# Sequence changes in a minibinder for a sigma-E family sigma factor

The target was an RNA polymerase sigma-70 factor of the sigma-E family from Streptomycetaceae; the sequence may be one domain of it.

Target sequence: MEFEQFAADQWGRLRRTGFLLSGDWHAGEDLAQETLIKVASRWWSIRSQDRAAAFARKALVRTWIDWQRKRSSGELPVDEVQPAAVTSAESGPDDRVLLVDALRRIPPVQRAVLVLRFWEDRSVEETAALLGRKPATVRSDTARGLERMRQLLDGFEAESEVEVAGKGVGR

Starting binder, 85 residues: MDDAEILIRLFKFVIEESKNDPETKVVFLTFLAKVVAAVVEDKDKESQLEILREIIDYLSEHEEDEDVRDVIESLRKLYEKIESR

Structure prediction before any mutation:
């Protein structure tokens, strides 16, 4: 099988995963393209389509983590506001959903954990190995990610039902 | 009341907020179905089946939407697997 057909077969899944990681379809597509370039560079050493697909899915998440590190290192001076503020007009303002905004509020590493654990159906151990973290950290990030999703729902719907169980949000 | 109701409200939110963006809707619906599977895993069998039934019942109100039908089918398979243990 040719690489071009493999890339076409994988494009849909890679871009959807990239969207979940980034909260943006364009960034997700850029991520998918970069991932496929990495697969292409190793195409002759990968013995099967299943192994190439597995490599691509892992490479996507690692590439996104690398992009987050570049942003935090100041490669793009965000406080200078050179890029126009993200405008909802790119996606159509009525098509932009609060879920995309909520997704972006989850810390990048926790998003990667949720995507690997649930979207990719990986174990805690596989997720930990892929991210270079301890399994205990992956478990705690999974729990925190799920709790943050619940909190975002409460913020959207109503605050009148605030539970005053004293369990509030002590730290 | 808590996990099933919260998950139903998340599904309702996705269906309502993404109806003009079908690709985003599919991704979030699929992701939520996988979150349901993870959330119920921590429960006993009776709770797992009850939560799944409540979610499936809600989603069946929207089965004209083929993406919702796909989620229902996924959750029914999970329900049958748990029930048959």

All structures and binding effects below were computed, not measured, and experiments might show something different.

## Far end of helix 2 and end of helix 1

The first step tested p.Val35Met, and predicted affinity stayed about the same. Val35, in the binder's helix 2, only grazed the target's Phe118, Leu146 and Met149. Met35 packed properly against Phe118 and Met149, yet this brought no predicted benefit, and the contacts do not explain why. The parent kept Val35.

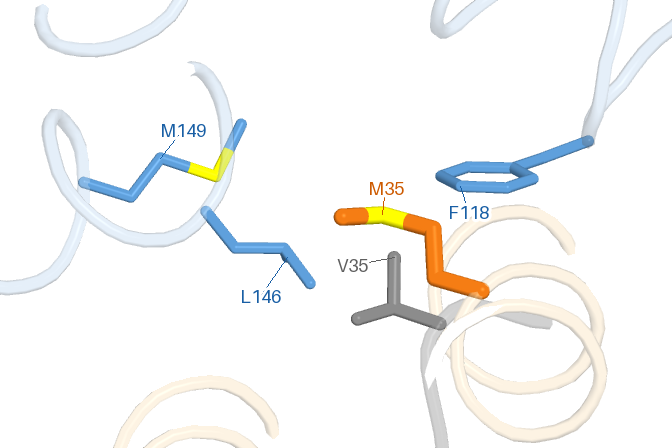
Close-up of p.Val35Met, with the old side chain gray, the new one orange, and the target's Phe118, Leu146 and Met149 blue. Only one of the repeated predictions is pictured each time, with dashes for its possible hydrogen bonds; the text counts only contacts that most of the models share.

The next step, p.Glu17Gln, was predicted to strengthen binding. Residue 17 lies near the end of the binder's helix 1. Glu17 had light contact with the target's Val97 and Leu98; Gln17 lightly touched Asp95, Arg96 and Leu98. Removing a negative charge close to Asp95 probably eased repulsion. Elsewhere, the binder's Phe28 lost its packing on Val100. Gln17 entered the parent.

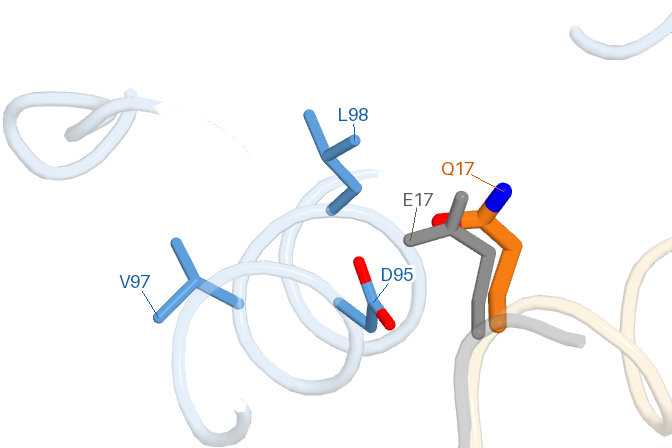
Close-up of p.Glu17Gln beside the target's Asp95, Val97 and Leu98.

The combination p.Phe13Ile + p.Gln17Asn + p.Phe31Met was then predicted to weaken binding. In helix 1, Phe13 had packed on the target's Leu99, Leu153 and Phe156, while Ile13 made only light contact with the two leucines. Asn17 packed on Asp95 and Leu99, and its backbone hydrogen-bonded to that of Arg96. In helix 2, Met31 kept Phe31's packing on Leu114 and Trp119 and added Phe118. The binder's Arg9 lost a salt bridge with Asp154. With contacts both gained and lost, the decline could not be assigned to any one mutation. The parent was unchanged.

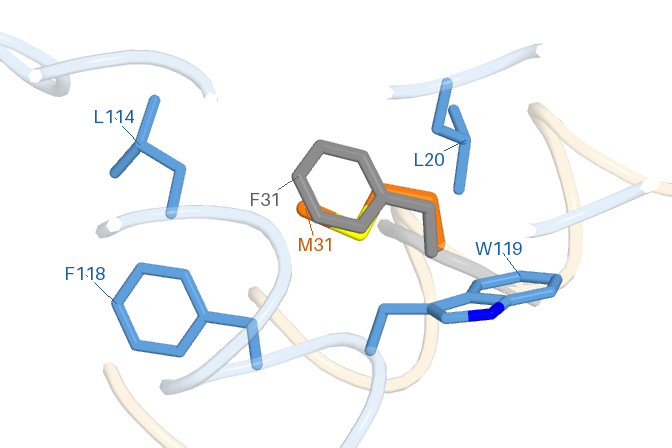
Close-up of p.Phe31Met beside the target's Leu20, Leu114, Phe118 and Trp119.

## Charged contacts and the helix 2 core

With p.Glu23Ile, predicted affinity decreased. Glu23, at the start of the binder's helix 2, had formed a salt bridge with the target's Arg15 and packed on Trp25. Ile23 still packed on Trp25 but, having no charge, could not pair with Arg15, which likely accounts for the drop. A new contact between the binder's Leu10 and Met149 did not make up for it. Glu23 stayed.

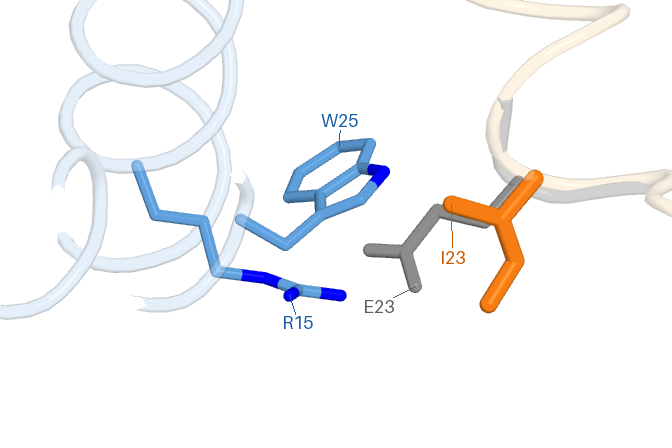
Close-up of p.Glu23Ile beside the target's Arg15 and Trp25.

The triple mutation p.Leu10Asp + p.Asp21Ala + p.Lys34Arg was predicted to weaken binding severely. In the parent, Leu10 of helix 1 packed on the target's Leu153, Asp21 in the following loop formed a salt bridge with Arg96, and Lys34 of helix 2 packed on Phe118 and Trp119 while pairing with Asp121. The mutant could not be placed reliably on the target, so its new contacts cannot be read. Putting a charged aspartate where a leucine had met Leu153 may have contributed, but the three changes were not separated. None was retained.

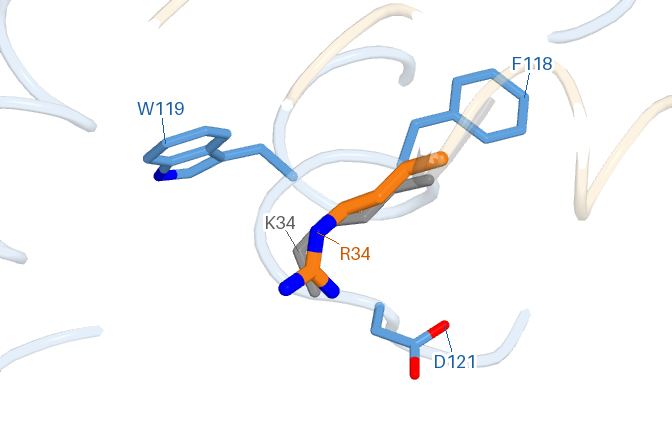
Close-up of p.Lys34Arg beside the target's Phe118, Trp119 and Asp121.

The pair p.Ile6Met + p.Phe28Leu was predicted to strengthen binding. In helix 1, Ile6 had packed on the target's Arg150; Met6 reached both Arg150 and Leu153. In helix 2, Phe28 had packed on Phe19, Leu99 and Leu103, whereas Leu28 met Phe19, Val97, Leu99 and Val100. The binder's Gln17 also packed on Val97, and its side chain hydrogen-bonded to the backbone of Leu98. Leu32 gained packing on Leu99, while Phe13 lost Leu99 and Phe31 lost Leu114. A smaller side chain at position 28 may suit this largely aliphatic patch, though the pair was tested only together. Both mutations entered the parent.

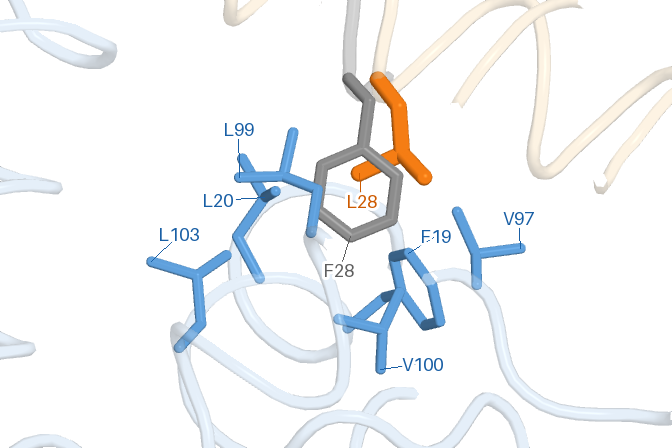
Close-up of p.Phe28Leu beside the target's Phe19, Leu20, Val97, Leu99, Val100 and Leu103.

Next came p.Phe31Leu, for which predicted affinity decreased. Phe31, in the middle of the binder's helix 2, had packed on the target's Leu20 and Trp119; Leu31 held on to Trp119 alone. The smaller, non-aromatic side chain probably covered less of this hydrophobic surface. Phe31 was kept.

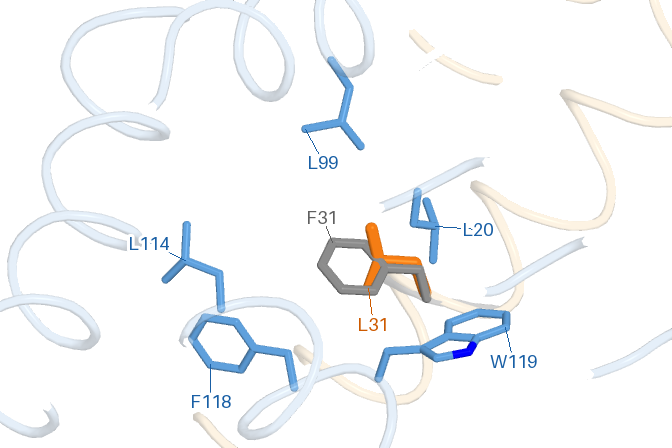
Close-up of p.Phe31Leu beside the target's Leu20, Leu99, Leu114, Phe118 and Trp119.

## The connecting loop and the helix 1 face

The loop mutation p.Asp21Met was predicted to strengthen binding. By this point Asp21 had no steady contact with the target, its earlier pairing with Arg96 being absent from the current parent. Met21 packed on Asp95 and Val97. Exchanging a negative charge for a hydrophobic side chain plausibly suited Val97 and removed repulsion from Asp95. Met21 was carried forward.

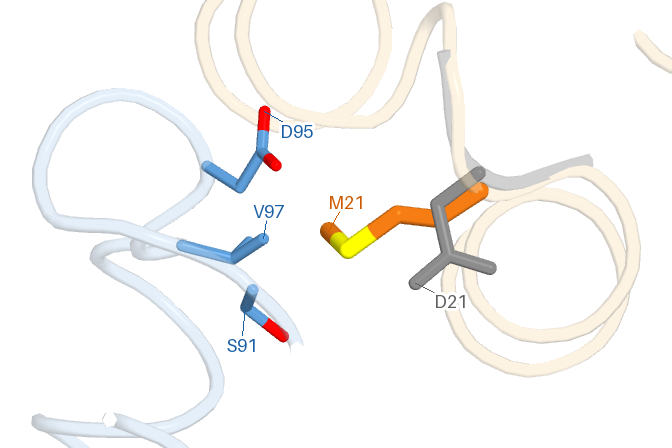
Close-up of p.Asp21Met beside the target's Ser91, Asp95 and Val97.

The step p.Phe13Ala left predicted affinity roughly level. Phe13 had packed on the target's Leu98, Leu153 and Phe156, and the much smaller Ala13 kept only Leu98. The binder's Met6 picked up packing on Leu153, which may have offset part of the loss. The parent retained Phe13.

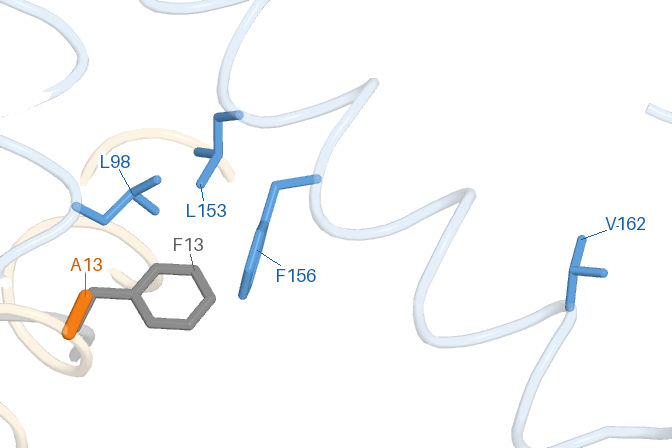
Close-up of p.Phe13Ala beside the target's Leu98, Leu153, Phe156 and Val162.

For p.Ala33Pro, a large loss of affinity was predicted. Neither Ala33 nor Pro33 had a steady contact with the target, so the effect was indirect. Proline is poorly tolerated inside helices, and it probably disturbed helix 2. Contacts were lost in helix 1 and just before it: Met1 gave up its backbone hydrogen bond to the target's Arg150 and its packing on Leu153, and Arg9 its salt bridge with Glu157. Ala33 stayed.

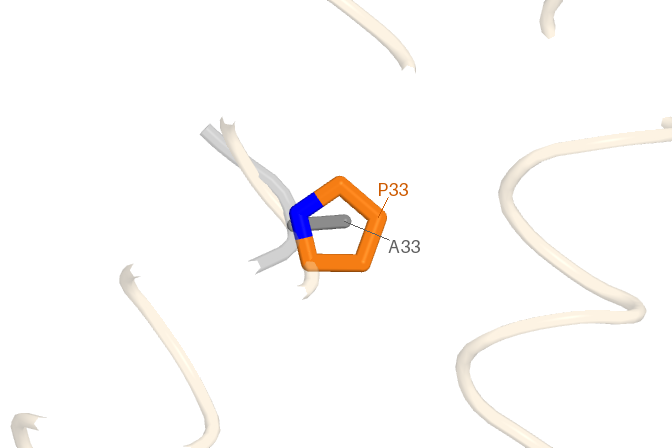
Close-up of p.Ala33Pro, with no target residue close enough to be drawn.

The pair p.Arg9Lys + p.Leu32Trp was also predicted to weaken binding greatly. Lys9, in helix 1, preserved both the packing and the salt bridge with the target's Glu157. Trp32, in helix 2, kept Leu99 and added Met149. The binder's Leu10 gained Leu99, but Met1 lost Leu153 and Lys34 lost Trp119. The bulk of tryptophan may have crowded the interface, although the pair leaves this unproven. Neither mutation was adopted.

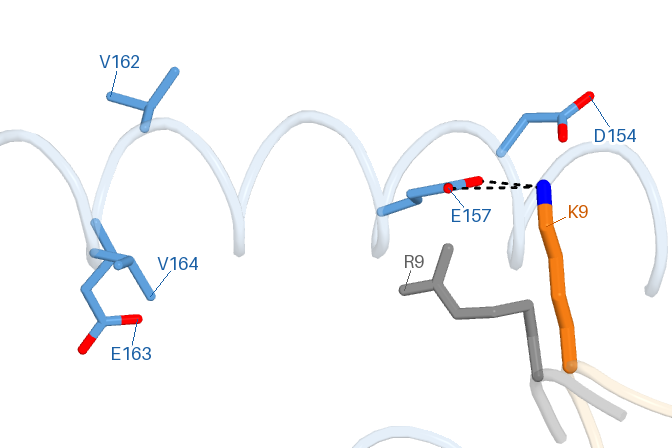
Close-up of p.Arg9Lys beside the target's Asp154, Glu157, Val162, Glu163 and Val164.

## The Trp25 corner and the Val97 edge

With p.Thr24Asp, predicted affinity decreased sharply. Thr24, near the start of the binder's helix 2, packed on the target's Phe19 and hydrogen-bonded to Trp25. Asp24 kept that hydrogen bond and packed on Trp25, but lost Phe19. A charged side chain is a poor partner for a phenylalanine, a likely part of the cause. Thr24 remained.

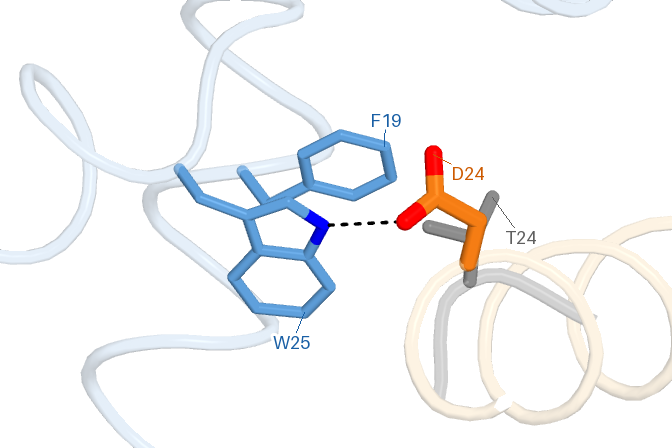
Close-up of p.Thr24Asp beside the target's Phe19 and Trp25.

The triple mutation p.Ser18Thr + p.Ala38Gly + p.Tyr58Met was predicted to strengthen binding. In the loop, Ser18 had only brushed the target's Val97, while Thr18, with its extra methyl group, packed on it. At position 38 in helix 2, packing on Phe118 dwindled to light contact. Residue 58, in helix 3, had no steady target contact before or after. The binder's Phe13 gained Glu157. Thr18 offers the clearest explanation, but the three were not tested apart. All joined the parent.

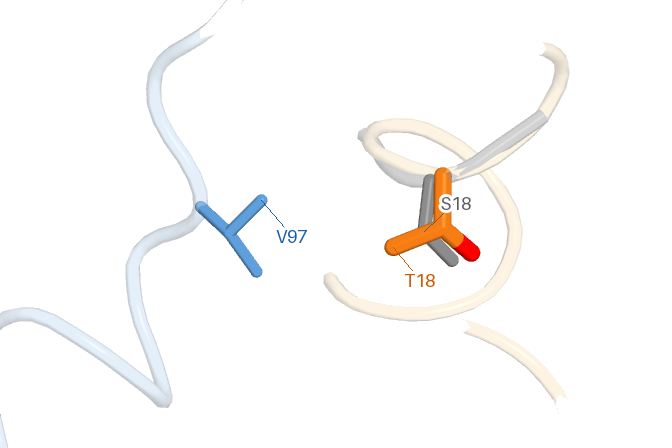
Close-up of p.Ser18Thr beside the target's Val97.

The step p.Leu28Phe, restoring the starting residue, was predicted to weaken binding. Leu28 packed on the target's Phe19, Leu99 and Val100; Phe28 lost Val100. The binder's Phe13 gained Leu99 and Phe31 gained Leu114, but Met1 lost its backbone hydrogen bond to Arg150 and its packing on Leu153, and Arg9 lost Glu157. The larger aromatic ring probably fits this patch less well. Leu28 was kept.

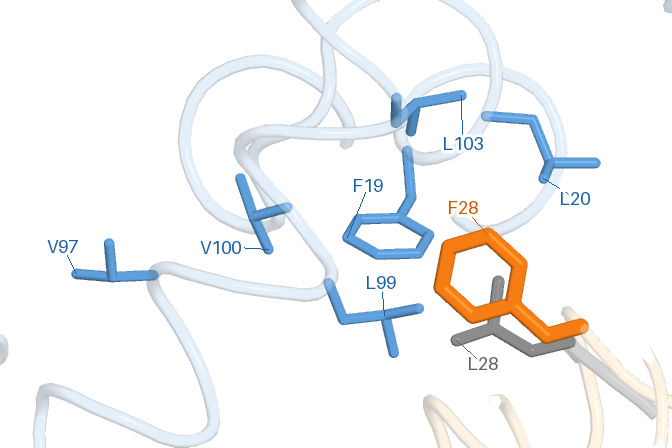
Close-up of p.Leu28Phe beside the target's Phe19, Leu20, Val97, Leu99, Val100 and Leu103.

A change in the loop, p.Thr18His, likewise lowered predicted affinity. Thr18 had packed on the target's Val97, whereas His18 made only slight contact with Val100. The binder's Gln17 also lost Val97, and Met1 again lost Arg150 and Leu153, while Arg9 gained Leu153. Histidine is larger and more polar, which may suit the valine poorly. Thr18 stayed.

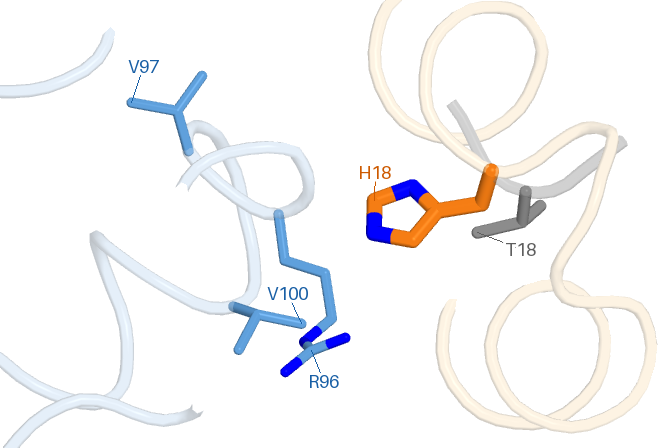
Close-up of p.Thr18His beside the target's Arg96, Val97 and Val100.

The combination p.Asp2Pro + p.Thr30Ser + p.Leu32Lys was predicted to weaken binding greatly, and the binder shifted on the target. Pro2 lost Asp2's light contact with Arg150. Ser30 still packed on Trp119. Lys32 left Leu99 for Leu153. The binder's Phe31 gained Leu114 and Val115, and the Lys34 side chain hydrogen-bonded to the backbone of Trp119. Met1 lost Arg150 and Leu153, and Asp3 lost its salt bridge with Arg150. Replacing a hydrophobic leucine with a charged lysine may have contributed, but the combination hides each mutation's share. The parent stood.

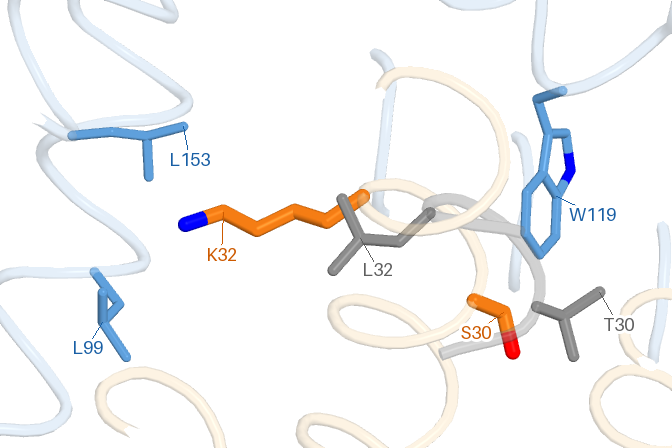
Close-up of p.Thr30Ser and p.Leu32Lys beside the target's Leu99, Trp119 and Leu153.

## The final interface

The best design was therefore the parent formed at the p.Ser18Thr + p.Ala38Gly + p.Tyr58Met step. It also carried p.Glu17Gln, p.Ile6Met, p.Phe28Leu and p.Asp21Met, and its predicted binding was far stronger than that of the starting design.

Final binder: MDDAEMLIRLFKFVIEQTKNMPETKVVLLTFLAKVVAGVVEDKDKESQLEILREIIDMLSEHEEDEDVRDVIESLRKLYEKIESR

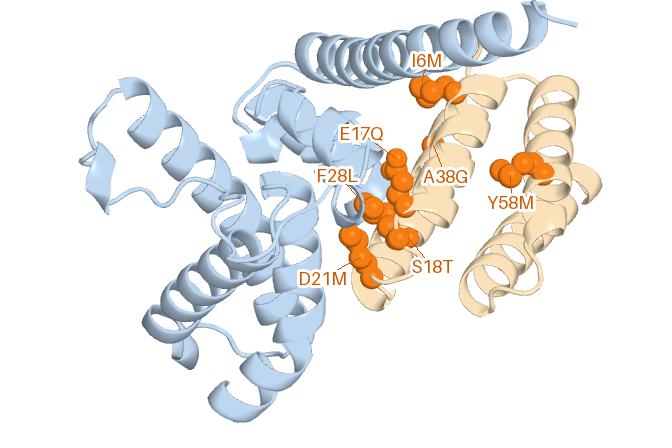
The whole final complex, target pale blue and binder pale orange, with side chains that differ from the start shown as orange spheres.

## What this target wants from a binder

The predictions favor a binder whose helix 2 carries a hydrophobic core with polar residues around it. Position 31 wants phenylalanine against the target's Leu20 and Trp119. Position 28 favors leucine over phenylalanine beside Phe19, Leu99 and Val100. Glu23 should keep its negative charge for Arg15 and Arg16, and Thr24 should stay uncharged beside Phe19. Lys34 pairs with Asp121, but its replacement was tested only alongside others. At position 32, leucine is the safer choice: tryptophan and lysine both appeared in much weaker combinations.

Near Asp95 and Val97, the predictions favor neutral glutamine at 17 and methionine rather than aspartate at 21. Threonine at 18 looks better than histidine, while its advantage over serine is less certain. In helix 1, Met6 and Leu10 offer hydrophobic contact to Leu153, though neither was tested alone. Phe13 tolerated alanine, so it seems less critical. Contacts from Met1 and Asp3 to Arg150 appear worth preserving, since several weaker designs lost one or both, though that may be a symptom rather than a cause.

The clearest things to avoid are proline within helix 2 and a negative charge at position 24. Added contact alone is no guarantee: Met35 gained packing without any predicted improvement.